The site to be bound on this TerB family tellurite resistance protein from Corallococcus mixes hydrophobic helical surface with acidic and basic side chains. A binder must cover the nonpolar part while accommodating the charges around it. The starting minibinder approaches it with two helices.

Target: MVTPSNPDSHFHIEVIKLLLQVATSDDRVTREEIEQIIDTARGFSVPLSELTALTQCLQEGKPLPPPNVTVLRENPTAVLEAVHALIARDGHIHEAEIEMTRQIRAMLGVTP

Starting design: SEEEQILRMLEENEKLVNEQIEKIKKAARSGSPEERERVRRRSRRFLALLKIIRGDLKGEDAEIVERLIERLEAAEAAQ

Predicted complex (target, then binder):
Amino acid sequence: MVTPSNPDSHFHIEVIKLLLQVATSDDRVTREEIEQIIDTARGFSVPLSELTALTQCLQEGKPLPPPNVTVLRENPTAVLEAVHALIARDGHIHEAEIEMTRQIRAMLGVTP
Amino acid sequence: SEEEQILRMLEENEKLVNEQIEKIKKAARSGSPEERERVRRRSRRFLALLKIIRGDLKGEDAEIVERLIERLEAAEAAQ
Repeated sequence: MVTPSNPDSHFHIEVIKLLLQVATSDDRVTREEIEQIIDTARGFSVPLSELTALTQCLQEGKPLPPPNVTVLRENPTAVLEAVHALIARDGHIHEAEIEMTRQIRAMLGVTP
Repeated sequence: SEEEQILRMLEENEKLVNEQIEKIKKAARSGSPEERERVRRRSRRFLALLKIIRGDLKGEDAEIVERLIERLEAAEAAQ
């Protein structure tokens, strides 16, 4: 595993935390959505230890660690690309996709 | 700058909270059960994001977000 201070790994871990928080924010999260996020994390080469910790939280119903928003704000384009890739794979609910994007853009402090 | 980014974030989040509250009220007045459930799910997601934002901020900025959270929670409870 690369060191915890590696910028690419550090950023991608925080993106995955964000995606998981969004996916689990209501009672109707699907296993497919969770699996898609985990597949994305593997594509980013997020360390297995971090993925195992997040997966254990999900399995045990424990609170997920919150993402570091300051880190996310350093590259809002990459955050939005990750969100769009997840939404595009789902293919559902056109209005919900627009609203989620607006909320995440607001969190990042970027223009609509 | 970071200050401009935070200000923009706060302004946009207030706008989105106001919009969501209006959606909650509209769904309560005239929404189908399915529409009311969709609005509730979206409110839960938005609250999760606001709480993440609150945890990232300090002092007066965090208090502003706390009040936004309280407004949205109150709107959900009134329905």

All structures here are computed, and computation, not measurement, decides whether a change strengthens, weakens or maintains binding. Each step changes the binder and is compared with the working design, the best so far.

## Step 1: position 53

p.Ile53Val is predicted to be beneficial. Both side chains rest against target Met107 from helix 2, so valine may simply fit better, although the contacts do not show why. Binder Arg45 loses contact with target Val22. Val53 enters the working design.

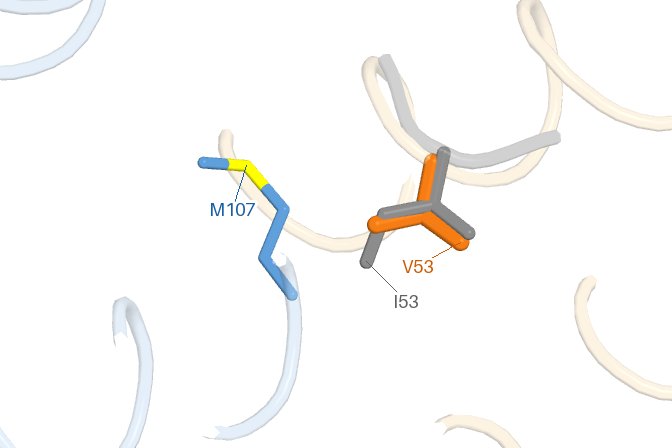
p.Ile53Val beside target Met107, with the old side chain gray, the new one orange and target residues blue. Here and below, any dashes link polar atoms that lie close in one sampled model; a bond that most other predictions lack is treated as absent in the text.

## Step 2: position 5

p.Gln5Glu is predicted to be neutral. In helix 1, Gln5 hydrogen-bonds to the backbone of target Leu108 and touches Gly109, whereas glutamate finds no steady partner. New contacts from binder Arg45 to target Val22 and binder Ile52 to target Met107 may compensate. Gln5 stays.

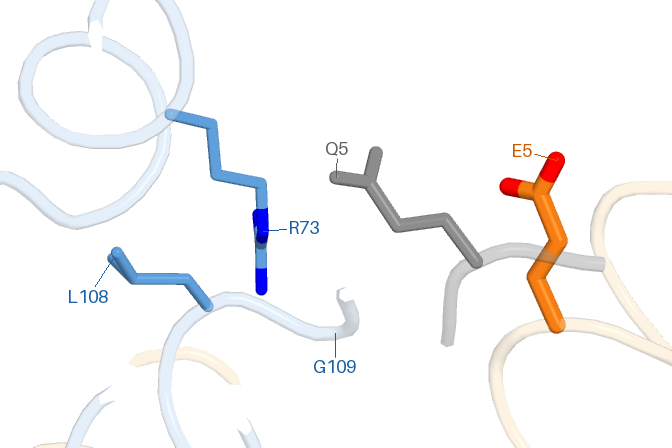
p.Gln5Glu near target Arg73, Leu108 and Gly109.

## Step 3: positions 46 and 56

p.Phe46Tyr/p.Asp56Val outperforms the working design in silico. Tyr46 keeps the ring against target Gln103. Val56 gives up aspartate's hydrogen bond to target Thr70 and salt bridge to Arg73, but still meets Val69, a natural partner for a nonpolar group. Binder Asn13, Arg45 and Ile52 also gain contacts. Neither change can be credited alone, and both carry forward.

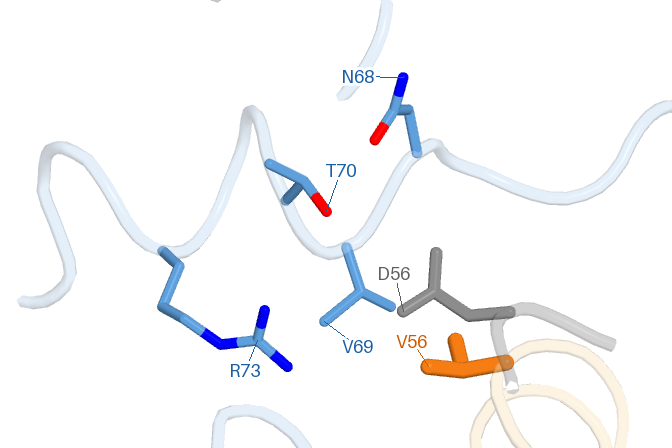
p.Asp56Val with target Asn68, Val69, Thr70 and Arg73.

## Step 4: position 42

p.Arg42Ala gives a predicted gain. Arg42, in helix 2, forms salt bridges with target Asp90, Glu95 and Glu99, hydrogen-bonds to the Gly91 backbone and touches Ala96. Alanine only grazes Glu99. The contacts do not explain the gain, though immobilizing and desolvating arginine may cost more than those bonds return. Ala42 is kept.

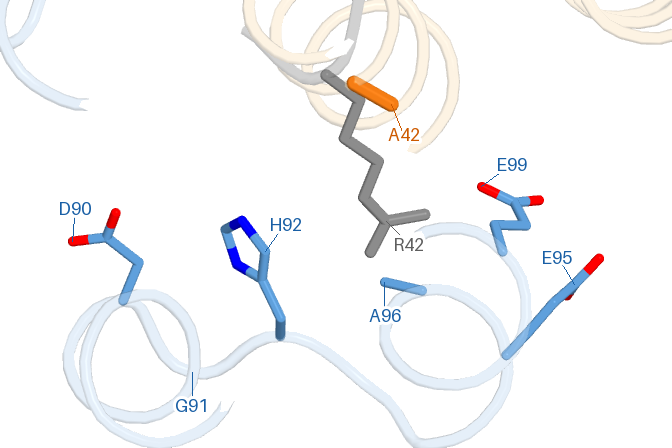
p.Arg42Ala facing target Asp90, Gly91, His92, Glu95, Ala96 and Glu99.

## Step 5: position 53

With p.Val53Leu, predicted affinity is lower. Valine sits against target Met107, while leucine only brushes Met107 and Arg73. Binder Gln5 also loses its contacts with target Arg73 and Gly109. Since valine also beats isoleucine, this spot seems to prefer the smaller side chain. Val53 remains.

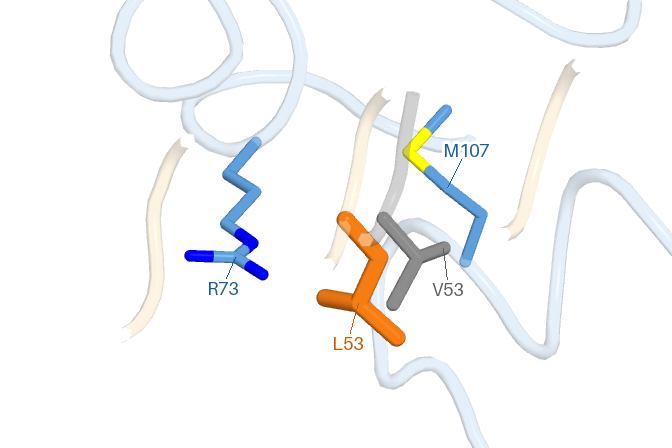
p.Val53Leu near target Arg73 and Met107.

## Step 6: positions 5, 15 and 49

p.Gln5Tyr/p.Lys15Asn/p.Leu49Met is predicted to be advantageous. Tyr5 trades glutamine's hydrogen bond to target Arg73 for one to the Met107 backbone, and lies against Arg73, Leu108 and Gly109. Asn15 has no steady partner but removes a positive charge near target Arg102. In helix 2, flexible Met49 extends leucine's contacts with target Gln103 and Ile104 to Val22, Met100 and Met107. Binder Glu2 gains a salt bridge to target Arg73. Any of these could contribute, and all three changes join the working design.

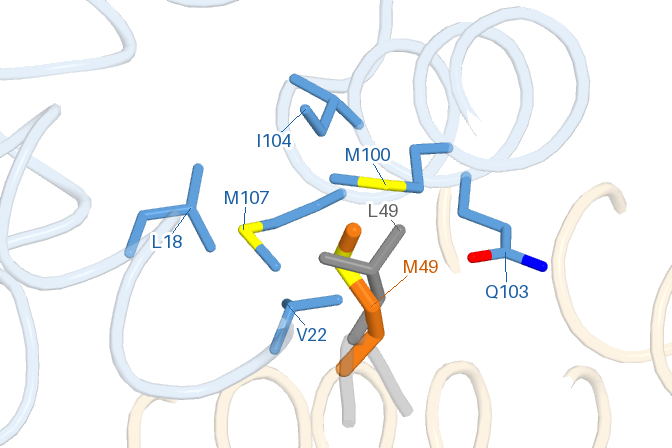
p.Leu49Met among target Leu18, Val22, Met100, Gln103, Ile104 and Met107.

## Step 7: positions 5, 16 and 53

p.Tyr5Glu/p.Leu16Ala/p.Val53Leu brings a large predicted loss. No reliable binding arrangement emerges. The changes remove the ring at position 5, shorten the helix 1 leucine that lies on target Arg102 and Gln103, and repeat the unfavorable leucine at 53. Their shares cannot be separated, and none is kept.

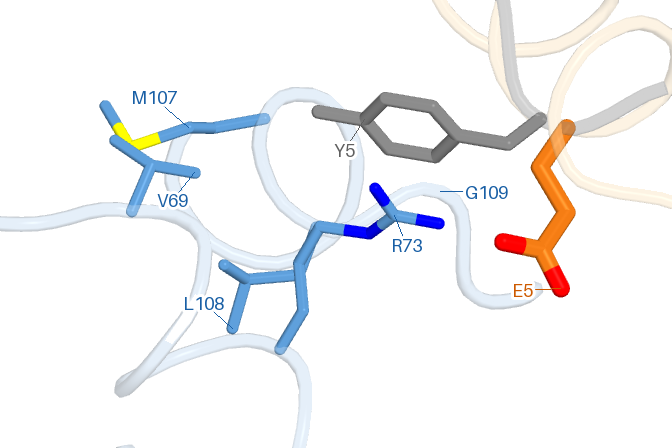
p.Tyr5Glu, overlaid on the earlier pose, with target Val69, Arg73, Met107, Leu108 and Gly109.

## Step 8: position 12

p.Glu12Pro is predicted to be strongly deleterious. Glu12 lies against target Ala106 and Pro112, and the variant cannot be placed with confidence. Proline lacks the backbone NH that a helix needs, so it probably distorts helix 1. Glu12 stays.

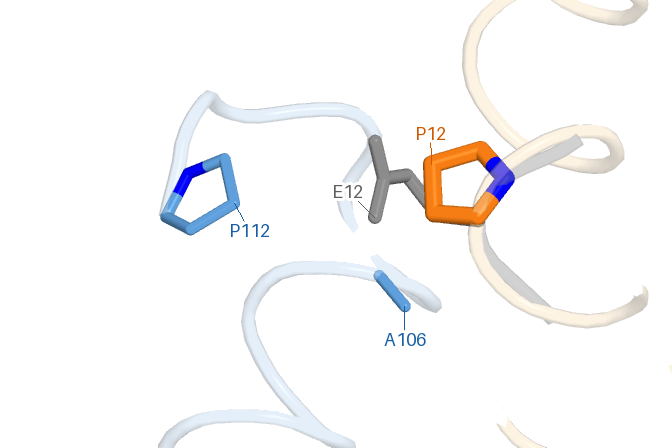
p.Glu12Pro, overlaid on the earlier pose, beside target Ala106 and Pro112.

## Step 9: position 37

p.Glu37Lys underperforms badly in silico. Glu37, in helix 2, forms a salt bridge with Arg28 in a target loop, despite lying near Asp27. Lysine puts a like charge beside Arg28, and binder Arg40, Arg44 and Arg45 lose contacts with target Asp27, Ser25 and Asp26, respectively. The reversal appears to loosen the hold on this loop and is dropped.

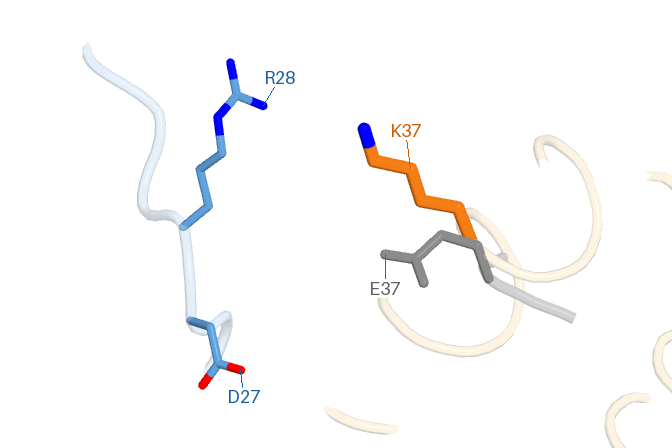
p.Glu37Lys beside target Asp27 and Arg28.

## Step 10: position 46

Predicted affinity is far lower with p.Tyr46Arg. The model no longer settles on a trustworthy pose. Losing the ring that covers target Gln103 may be responsible, perhaps compounded by a positive charge near Arg102. Tyr46 is retained.

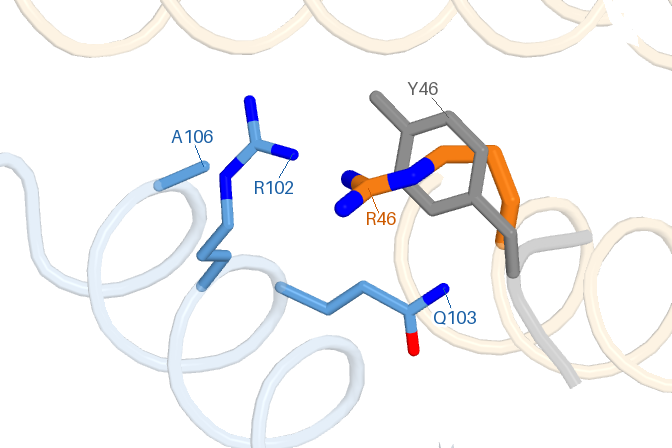
p.Tyr46Arg near target Arg102, Gln103 and Ala106.

## Step 11: position 37

p.Glu37Leu is predicted to be highly damaging. Leucine touches target Arg28 but cannot pair with its charge, and binder Arg45 loses packing against target Asp26. Because a neutral residue suffers as well as a positive one, the salt bridge itself seems to matter. Glu37 stays.

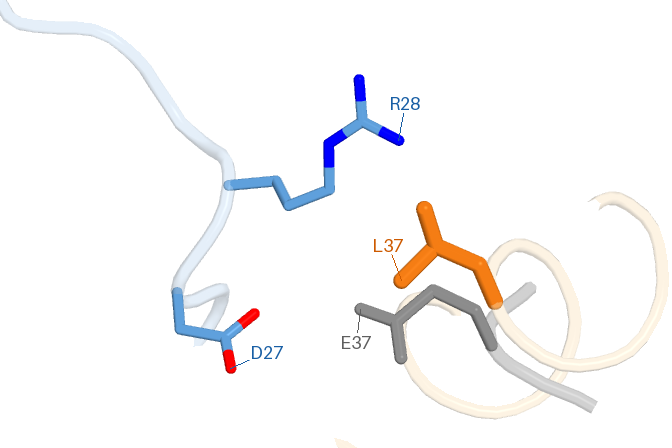
p.Glu37Leu beside target Asp27 and Arg28.

## Step 12: positions 5, 38 and 46

p.Tyr5Val/p.Arg38Tyr/p.Tyr46Trp produces a steep predicted loss. Val5 only skims target Arg73, giving up tyrosine's packing and hydrogen bond. Tyr38, in helix 2, forfeits arginine's salt bridge to target Glu99. Trp46 keeps target Gln103 and adds Ala106, but binder Met9 and Leu16 lose their packing. Helix 1 seems to loosen despite new contacts along helix 2. No single change can be blamed, and all are discarded.

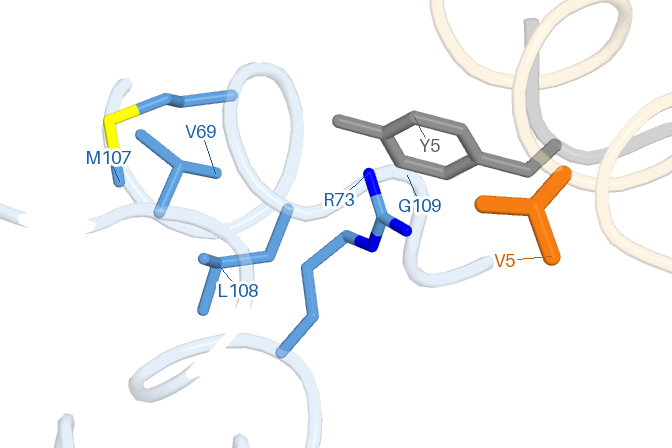
p.Tyr5Val with target Val69, Arg73, Met107, Leu108 and Gly109.

## Step 13: position 48

For p.Ala48Ser, predicted affinity is much lower. Ala48, in helix 2, lightly touches target Gln21, Val22 and Ser25, and serine loses Val22. Binder Arg44 and Arg45 lose their bonds to target Ser25 and Asp26. A hydroxyl may be awkward here, or serine may weaken the helix, though its own contacts hardly explain so large an effect. Ala48 remains.

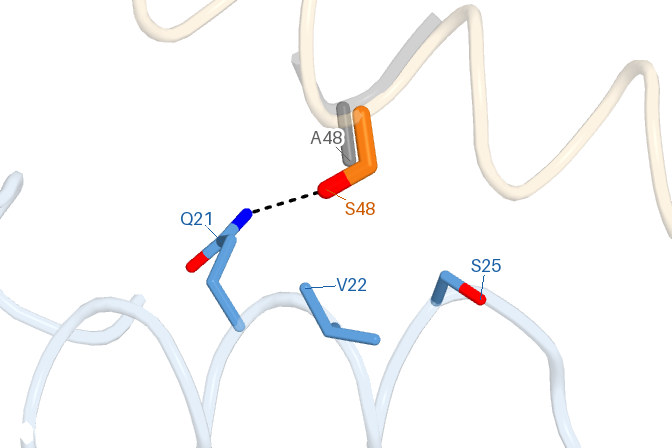
p.Ala48Ser facing target Gln21, Val22 and Ser25.

## Step 14: position 46

p.Tyr46Asp is predicted to be severely deleterious. Aspartate keeps touching target Gln103, hydrogen-bonds to it and forms a salt bridge with Arg102. However, the binder shifts, and its Tyr5 and Arg8 lose backbone hydrogen bonds to target Met107 and Gly109. With both charges faring poorly here, an uncharged ring probably helps seat the binder. Tyr46 stays.

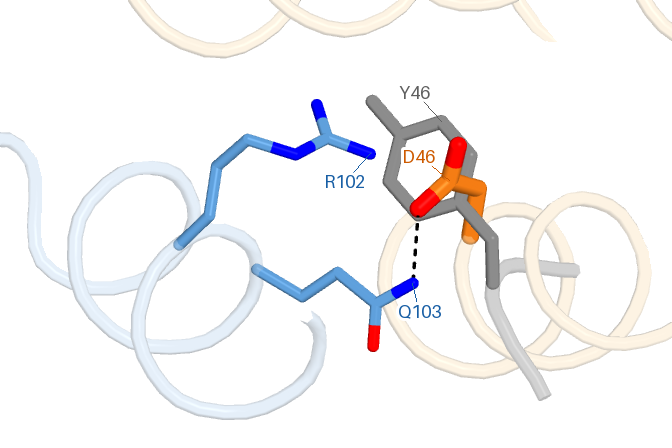
p.Tyr46Asp with target Arg102 and Gln103.

## Step 15: positions 19 and 41

p.Glu19Lys/p.Arg41Glu falls far short of the working design in silico. No dependable pose is found. Glu19 in helix 1 pairs with target Arg102, and Arg41 in helix 2 with target Asp26. Each reversal would turn an attraction into a repulsion, although Glu41 might suit nearby target Arg28. Their effects are not isolated, and neither is kept.

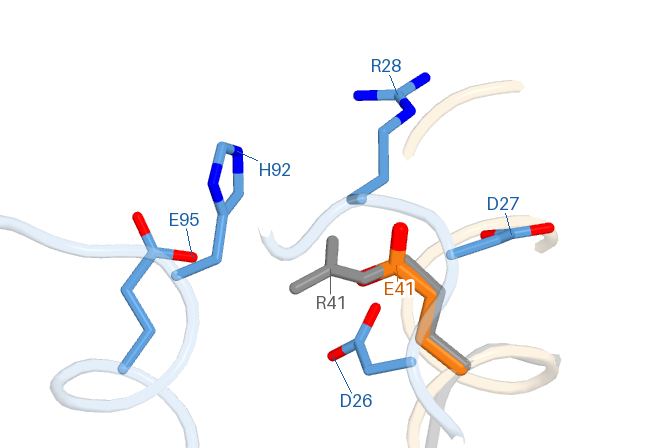
p.Arg41Glu, overlaid on the earlier pose, with target Asp26, Asp27, Arg28, His92 and Glu95.

## Step 16: position 49

p.Met49Asn results in a major predicted loss. Methionine spans target Val22, Met100, Gln103, Ile104 and Met107, whereas asparagine scarcely reaches Gln103. Binder Tyr5 loses its hydrogen bond and Glu37 its salt bridge. A short polar side chain probably leaves this hydrophobic patch unfilled. Met49 is retained.

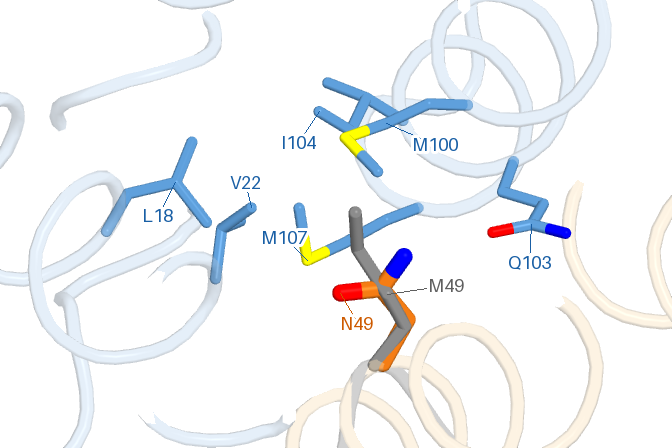
p.Met49Asn among target Leu18, Val22, Met100, Gln103, Ile104 and Met107.

## Step 17: position 45

p.Arg45Ile is predicted to be very damaging. Arg45, in helix 2, lies along target Val22, Asp26 and Ala96 and forms salt bridges with Asp26 and Glu99. Isoleucine keeps only Val22, and new bonds from binder Arg41 to target His92 and Glu95 do not compensate. The position appears to need both length and positive charge, so Arg45 stays.

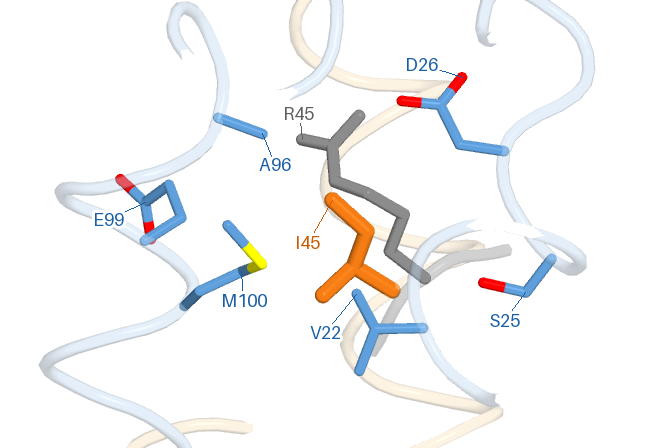
p.Arg45Ile with target Val22, Ser25, Asp26, Ala96, Glu99 and Met100.

## The resulting design

The best design overall comes from step 6 and carries p.Gln5Tyr/p.Lys15Asn/p.Arg42Ala/p.Phe46Tyr/p.Leu49Met/p.Ile53Val/p.Asp56Val. It is predicted to bind far better than the start, with a confidently modelled interface.

Final design: SEEEYILRMLEENENLVNEQIEKIKKAARSGSPEERERVRRASRRYLAMLKIVRGVLKGEDAEIVERLIERLEAAEAAQ

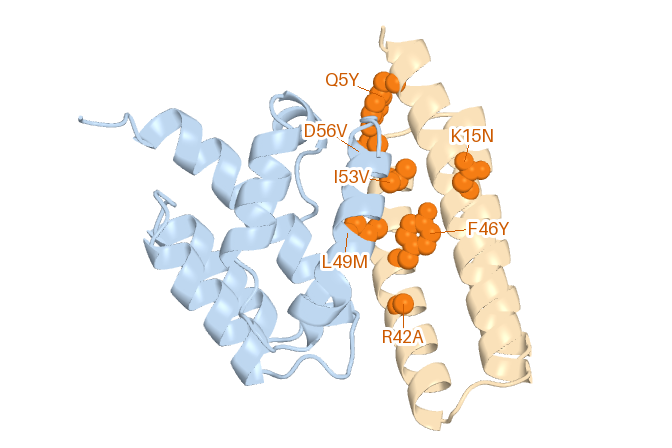
The final complex, with the target pale blue, the binder pale orange and side chains that differ from the start as orange spheres.

## What this target wants

The predictions favor a long nonpolar side chain at binder position 49, covering the patch around target Met100, Ile104 and Met107. Around it they favor valine at 53, alanine at 48 and an uncharged ring at 46 against target Gln103. Tyr5, Asn15 and Val56 belong to favorable combinations, but their individual value is untested.

At the charged rim, they favor binder Glu37 opposite target Arg28, and binder Arg45 reaching target Asp26 and Glu99. The pairings of binder Glu19 with target Arg102 and binder Arg41 with target Asp26 look worth preserving, though they are tested only together. Salt bridges are not always an advantage, since alanine is preferred to arginine at 42.

The predictions argue against proline at 12, either charge at 46, small polar residues at 48 or 49, leucine at 53, and removing the charge at 37 or 45.